Engineer: The target is ribonuclease VapC from Actinomycetes: MSRWYLDTSAALKLLVEEAESTALAQAIDDESPRLAASWLLETELRRASNRDPELTQHKVSEFLDGISLYEVPASLFREAGLLPGPNLRSLDALHLATAVRLGVDALVAYDLRLQSAARAVGVHVIAPA

The starting antibody Fv, with each chain numbered sequentially: VH: QVQLQESGPGLVKPSETLSLTCTVSGFLKRLRRYHWVRQAPGKGLEWLGVISANGKTSYNTPFTSRLTISVDTSKNQFSLKLSSVTAADTAVYYCARSRFGYFDHWGQGTLVTVSS VL: EIVLTQSPDFQSVTPKEKVTITCRASQSVRASLHWYQQKPDQSPKLLIKHATKLQSGIPSRFSGSGSGTDFTLTINSLEAEDAATYYCQQSVPYPYTFGQGTKLEIK

Computed backbone of the complex, before any changes:
Amino acid sequence: MSRWYLDTSAALKLLVEEAESTALAQAIDDESPRLAASWLLETELRRASNRDPELTQHKVSEFLDGISLYEVPASLFREAGLLPGPNLRSLDALHLATAVRLGVDALVAYDLRLQSAARAVGVHVIAPA
Amino acid sequence: QVQLQESGPGLVKPSETLSLTCTVSGFLKRLRRYHWVRQAPGKGLEWLGVISANGKTSYNTPFTSRLTISVDTSKNQFSLKLSSVTAADTAVYYCARSRFGYFDHWGQGTLVTVSS
Amino acid sequence: EIVLTQSPDFQSVTPKEKVTITCRASQSVRASLHWYQQKPDQSPKLLIKHATKLQSGIPSRFSGSGSGTDFTLTINSLEAEDAATYYCQQSVPYPYTFGQGTKLEIK
């Protein structure tokens, strides 16, 4: 069974209906991967709830029940800081570093900077649309 | 398209257990939730409870002592057991699937009558 | 538990008229409010999701508005096939709840 890492933009498409939501949900249904993320995802999603009326704390909790959340230890911060991509933001770098350490089969990401950095370090990127 | 179909006895005696099964075409999806909803004759819709593909449940408060919802992923089914039924439990029972909180797929419904 | 109260309970309406049905929640459900149509002897059918978003395959004469506690389903230019009972439903934490229903008949 393959393991897919969800960055926050991908997770939001599964929680809030957007243009890519149907395609992403279908890809997950078809492949039945294990879904993984870091604990950063929980914070990001709960903060996103303040901005989006479709997104409630209950929906976030229910979604996270189906996701394997991994800690971001101190050693991972250094690895994230060394990733390529001069425009890659720190939070995205932590997501990518976590995906690399987990040895995921794919990173689900829609941000072009994150996609480019992931490919540069040999991580397979998917963005169903 | 996914299809849901309820099955089970249409007549149940008072004090016995009402038992229904919902068969889902394809397989049970991890990002979906599977629900039972009922409607007494001439009345509105009443949510009974929900189950996930991994077996986690939540029940409507009046039913917590009498209701069991279960899942059999090998058969793509989820089931309802309601114990100690009375005439008040006579209703059309629907199974339904949700994602994002709304019910986009419903079974056709099955009438269960509680009568001696 | 979140109580949803619909208004009116019943309405008899002439074809081609605009129909408005309201749903009031006992506490904020934000945008987690959905509308269903149910015809006699049929399963409910999803019309509007997330307060305002039209479900695929539903005619554009149906629309939804509102957020928080006050929500409206609107049918512009009612057609004969719209005679049915309409329900709102909230999806904030369990238990999910439905409004009591609004029955529309065509005059």

Analyst: All structures and binding changes here are computed predictions, not laboratory measurements.

Engineer: What does the first trial, H:L31T + L:R30K, do?

Analyst: Predicted binding is improved, and this becomes the working design. On the heavy chain, H:Leu31 touched only the target's Ile28; threonine also contacts Ala25 and Asp29, hydrogen-bonding to the latter. On the light chain, L:Lys30 keeps arginine's contact with target Pro53 and its bonds to the Ser49 and Leu55 backbones, but loses those to the Asp52 backbone and Ser49 side chain. This trial alone cannot credit either mutation.

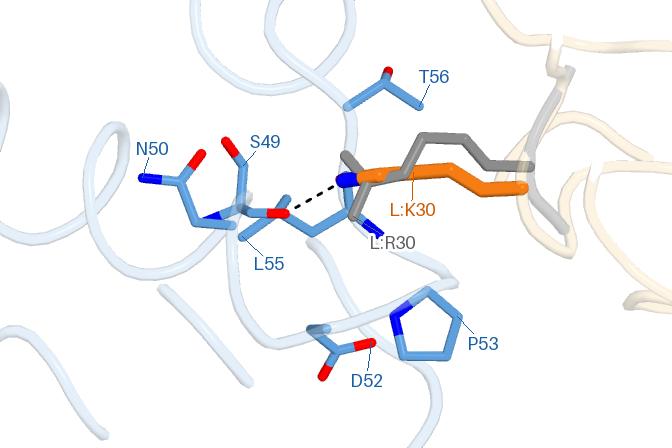
L:R30K near target Ser49, Asp52, Pro53 and Leu55, with the old side chain gray, the new one orange and target residues blue. Throughout, dashed lines are the polar contacts of just the one model drawn; the text goes by what most predictions agree on, which may be fewer bonds.

Engineer: What about reverting one with H:T31L?

Analyst: Predicted affinity is lower, so threonine stays. Leucine rests against target Leu14, Ile28 and Phe63, but the Asp29 hydrogen bonds disappear, including one from the neighboring H:Arg30 backbone. Pairing with that acid seems worth more than extra hydrophobic contact.

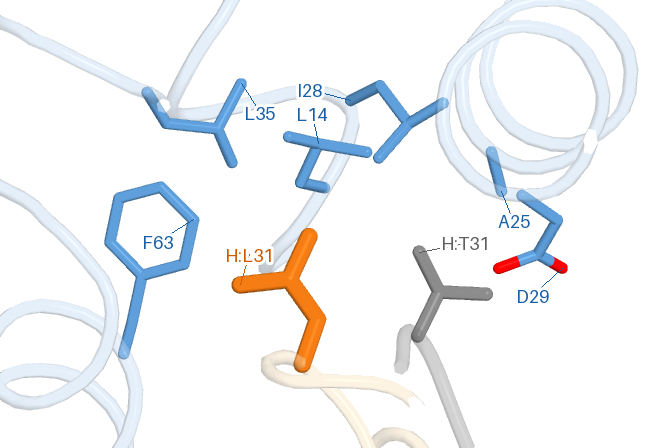
H:T31L with target Leu14, Ile28, Asp29 and Phe63.

Engineer: How does L:K30F fare?

Analyst: It is a poorer predicted binder. The ring lies against target Pro53 and Thr56, without lysine's bonds to the Ser49 and Leu55 backbones. A bulky aromatic may fit this loop badly.

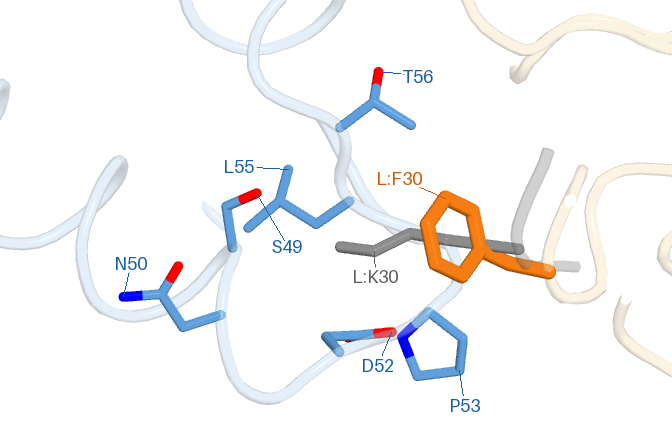
L:K30F with target Ser49, Pro53, Leu55 and Thr56.

Engineer: And H:R30S?

Analyst: Predicted binding is reduced. Arginine lay along target Ile28 and Leu35 and hydrogen-bonded to the Pro33 backbone. Serine only grazes Ile28 and Asp29, and is probably too short to do either job.

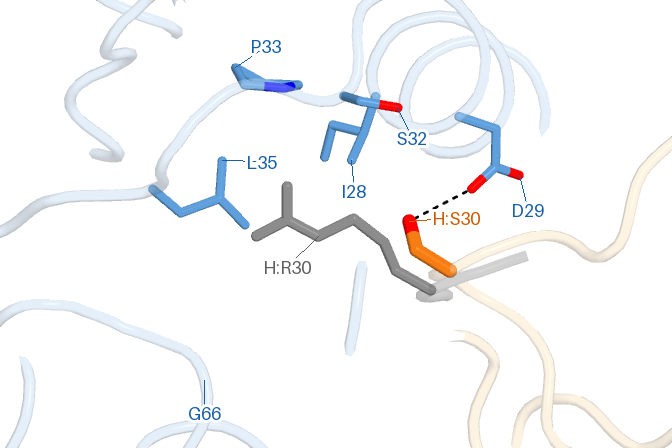
H:R30S with target Ile28, Asp29, Pro33 and Leu35.

Engineer: What happens with L:K53N?

Analyst: Predicted affinity is lower. Lysine formed a salt bridge with target Glu54, whereas the shorter, neutral asparagine finds no lasting partner. L:Lys30 and L:Ala31 also each lose a contact with that target loop, suggesting the charge pair helps hold it.

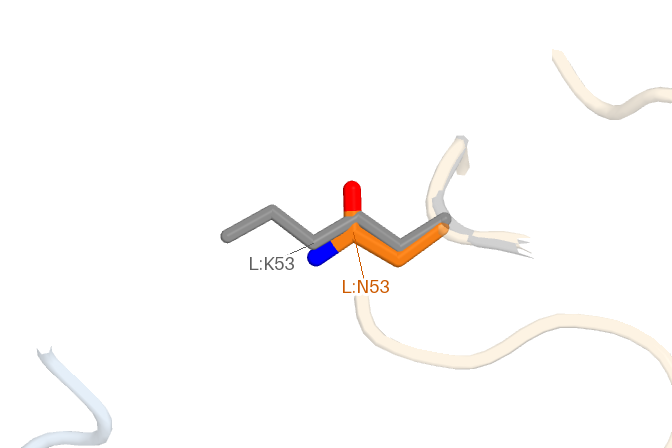
L:K53N, with the old binder overlaid on the new pose.

Engineer: What does L:K30V give?

Analyst: Predicted binding is essentially unchanged, and the working design keeps lysine. Valine gives up the backbone bonds and sits against target Pro53 and Glu54, while L:Ser32 gains hydrogen bonds to Glu54. Lysine's bonds thus look replaceable, and phenylalanine's trouble more likely lay in its size or shape.

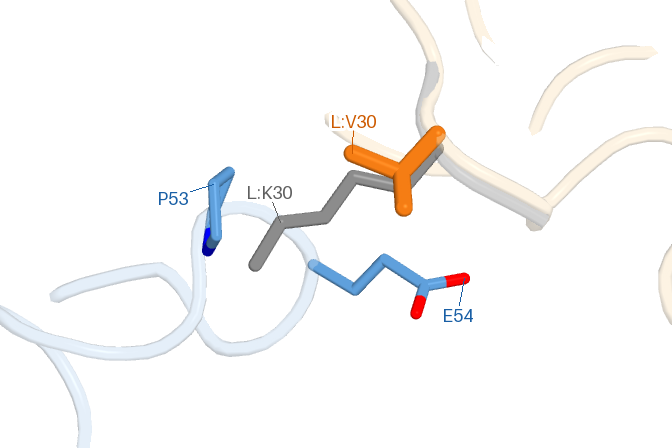
L:K30V with target Pro53 and Glu54, the old binder overlaid on the new pose.

Engineer: How about H:Y102A?

Analyst: That makes a poorer predicted binder. Tyrosine leaned on target Glu17 and hydrogen-bonded to it; alanine makes no consistent contact. The antibody shifts, and new salt bridges to target Asp29 and Asp65 apparently do not compensate.

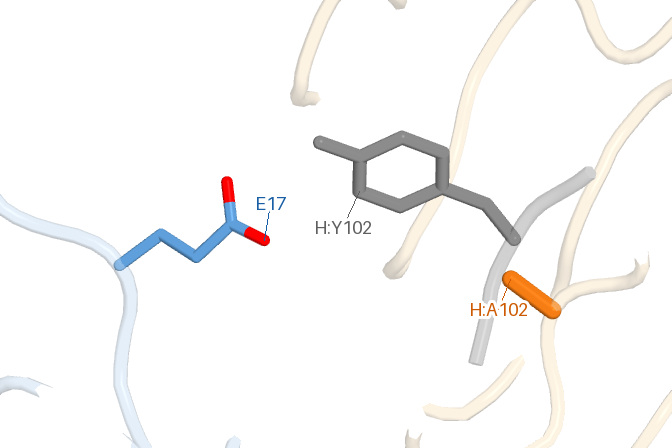
H:Y102A with target Glu17.

Engineer: And H:F100A, in the same loop?

Analyst: Predicted binding is sharply reduced. Phenylalanine covered target Leu14, Leu15, Val16 and Glu17, with its backbone bonded to Lys59. The alanine variant cannot be placed reliably, so its contacts are unknown, but the ring plausibly serves as a hydrophobic anchor.

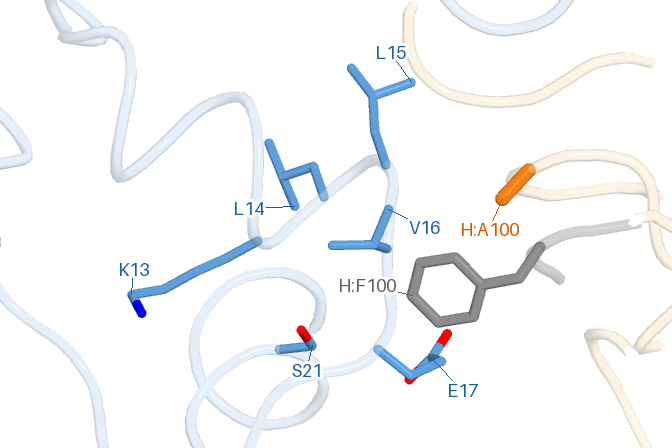
H:F100A with target Leu14, Leu15, Val16 and Glu17.

Engineer: What comes of L:Y94L?

Analyst: Predicted affinity is about the same, so tyrosine stays. It contacted target His58 and hydrogen-bonded to Glu62, while leucine merely brushes His58. Other light-chain contacts come and go, without clearly explaining why the loss is tolerated.

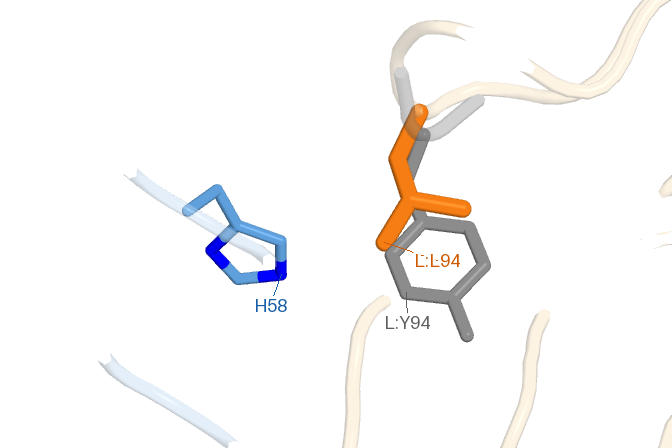
L:Y94L with target His58, the old binder overlaid on the new pose.

Engineer: What is the effect of L:S32Y?

Analyst: Predicted affinity is much lower. Serine hydrogen-bonded to target Lys59. Tyrosine presses against Glu54 and Lys59 and bonds to the Glu54 and Leu55 backbones, but H:Phe27, H:Tyr102 and L:Lys30 each lose a contact. The large ring may gain its local contacts by unsettling the wider interface.

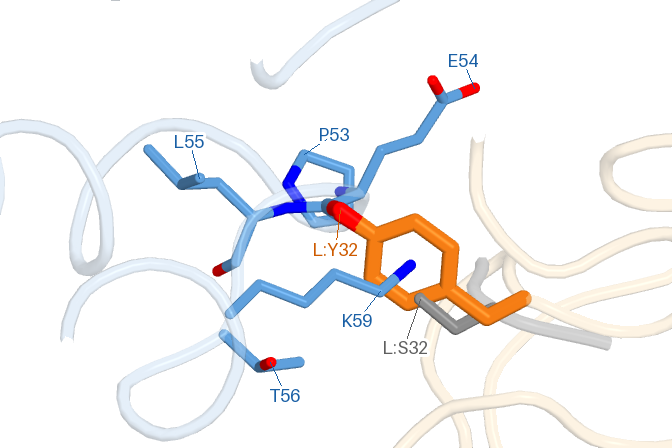
L:S32Y with target Glu54, Leu55 and Lys59.

Engineer: How does H:R30F + L:K30F do?

Analyst: The pair gives a poorer predicted binder. H:Phe30 meets target Leu35, Phe63 and Gly66 but lacks arginine's bonds to Asp29 and Pro33. L:Phe30 touches target Pro53 and Glu54, without lysine's backbone bonds. Since L:K30F was unfavorable alone, the heavy-chain mutation's share is unclear.

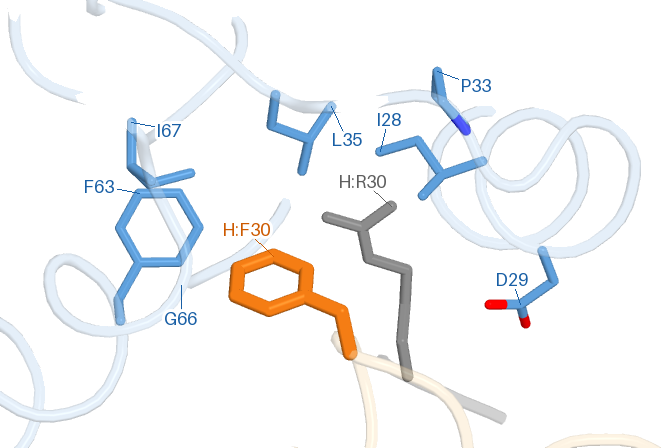
H:R30F with target Pro33, Leu35, Phe63 and Gly66.

Engineer: And H:F100I + L:P93L?

Analyst: Predicted binding is reduced. H:Ile100 still covers target Leu15 through Glu17 but loses Leu14 and the hydrogen bond to Lys59. L:Leu93 hardly reaches target His58, where proline had rested. Either looser fit could be responsible.

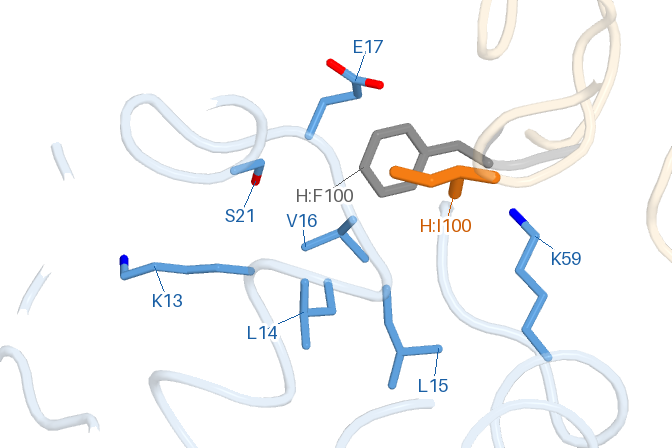
H:F100I with target Leu14 through Glu17 and Lys59.

Engineer: What about L:S32F + L:V92H?

Analyst: It is a far poorer predicted binder. L:Ser32 had bonded to target Lys59, and L:Val92 had touched target Thr56; no dependable arrangement emerges for their replacements. Crowding by L:Phe32 would match the tyrosine result, though histidine may contribute too.

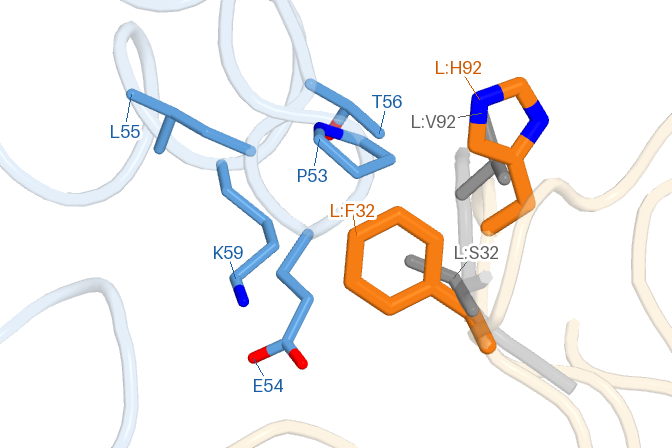
L:S32F + L:V92H with target Glu54, Thr56 and Lys59.

Engineer: What does H:R99M do?

Analyst: Predicted binding is greatly improved, and methionine joins the working design. Arginine hydrogen-bonded to target Thr22, whereas methionine nestles against Leu14 and Ala25. A flexible, uncharged side chain probably suits this nonpolar helical surface, where burying a charge is costly.

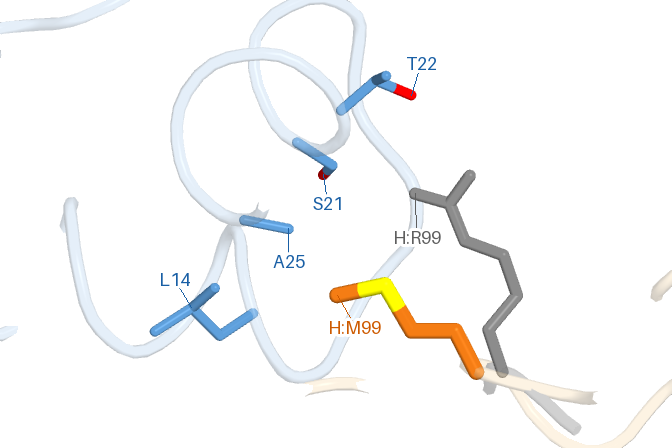
H:R99M with target Leu14, Thr22 and Ala25.

Engineer: How does L:S32V fare?

Analyst: Predicted affinity is higher, so valine is kept. With H:Met99 present, serine only skimmed target Pro53, Glu54, Thr56 and Lys59. Valine settles against Glu54, and L:Lys30 gains a bond to the target's Asp52 backbone, although some contacts with Leu14 and Glu17 are lost. Valine may fill a space too tight for a ring.

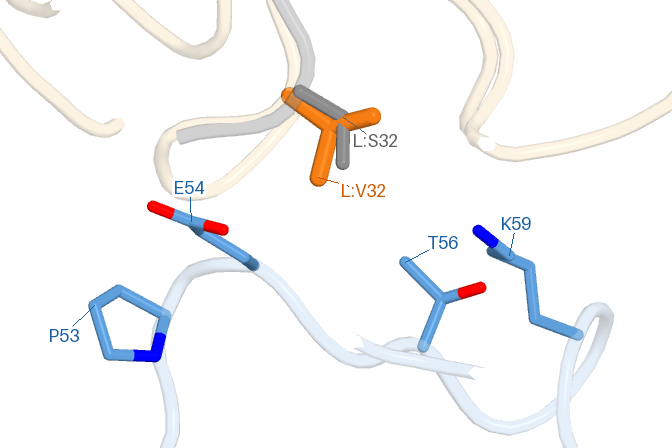
L:S32V with target Pro53, Glu54, Thr56 and Lys59.

Engineer: Which design is best overall?

Analyst: The one carrying H:L31T + H:R99M + L:R30K + L:S32V, a far better predicted binder than the start, with a confidently modelled interface: VH: QVQLQESGPGLVKPSETLSLTCTVSGFLKRTRRYHWVRQAPGKGLEWLGVISANGKTSYNTPFTSRLTISVDTSKNQFSLKLSSVTAADTAVYYCARSMFGYFDHWGQGTLVTVSS VL: EIVLTQSPDFQSVTPKEKVTITCRASQSVKAVLHWYQQKPDQSPKLLIKHATKLQSGIPSRFSGSGSGTDFTLTINSLEAEDAATYYCQQSVPYPYTFGQGTKLEIK

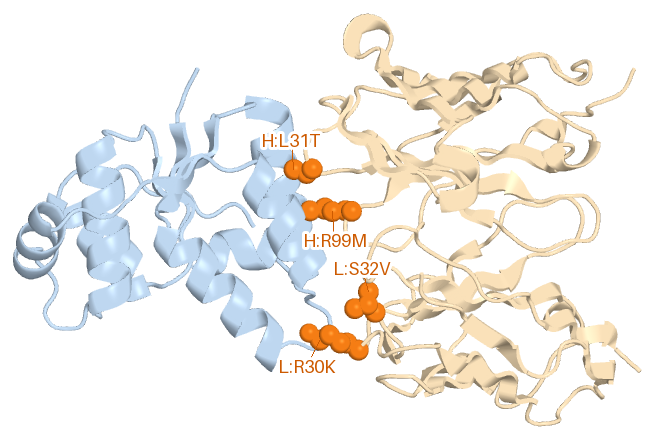
The final complex, with the target pale blue, the binder pale orange and side chains that differ from the start as orange spheres.

Engineer: So what does this target want from a binder?

Analyst: The predictions favor hydrophobic cover from H:Met99 over target Leu14 and Ala25, and from the H:Phe100 ring over Leu15 through Glu17. They also favor polar partners for the target's acids: H:Thr31 for Asp29, H:Tyr102 for Glu17 and positively charged L:Lys53 for Glu54. Long H:Arg30 suits target Ile28, Pro33 and Leu35, and compact L:Val32 fits beside Glu54. There is some latitude at L:Lys30, which tolerates valine, and L:Tyr94, which tolerates leucine.

They disfavor aromatic rings at L:30 and L:32, arginine at H:99, leucine at H:31, asparagine at L:53, and small side chains at H:30, H:100 or H:102. Extra local contacts do not reliably raise predicted affinity when the surrounding interface loses its own.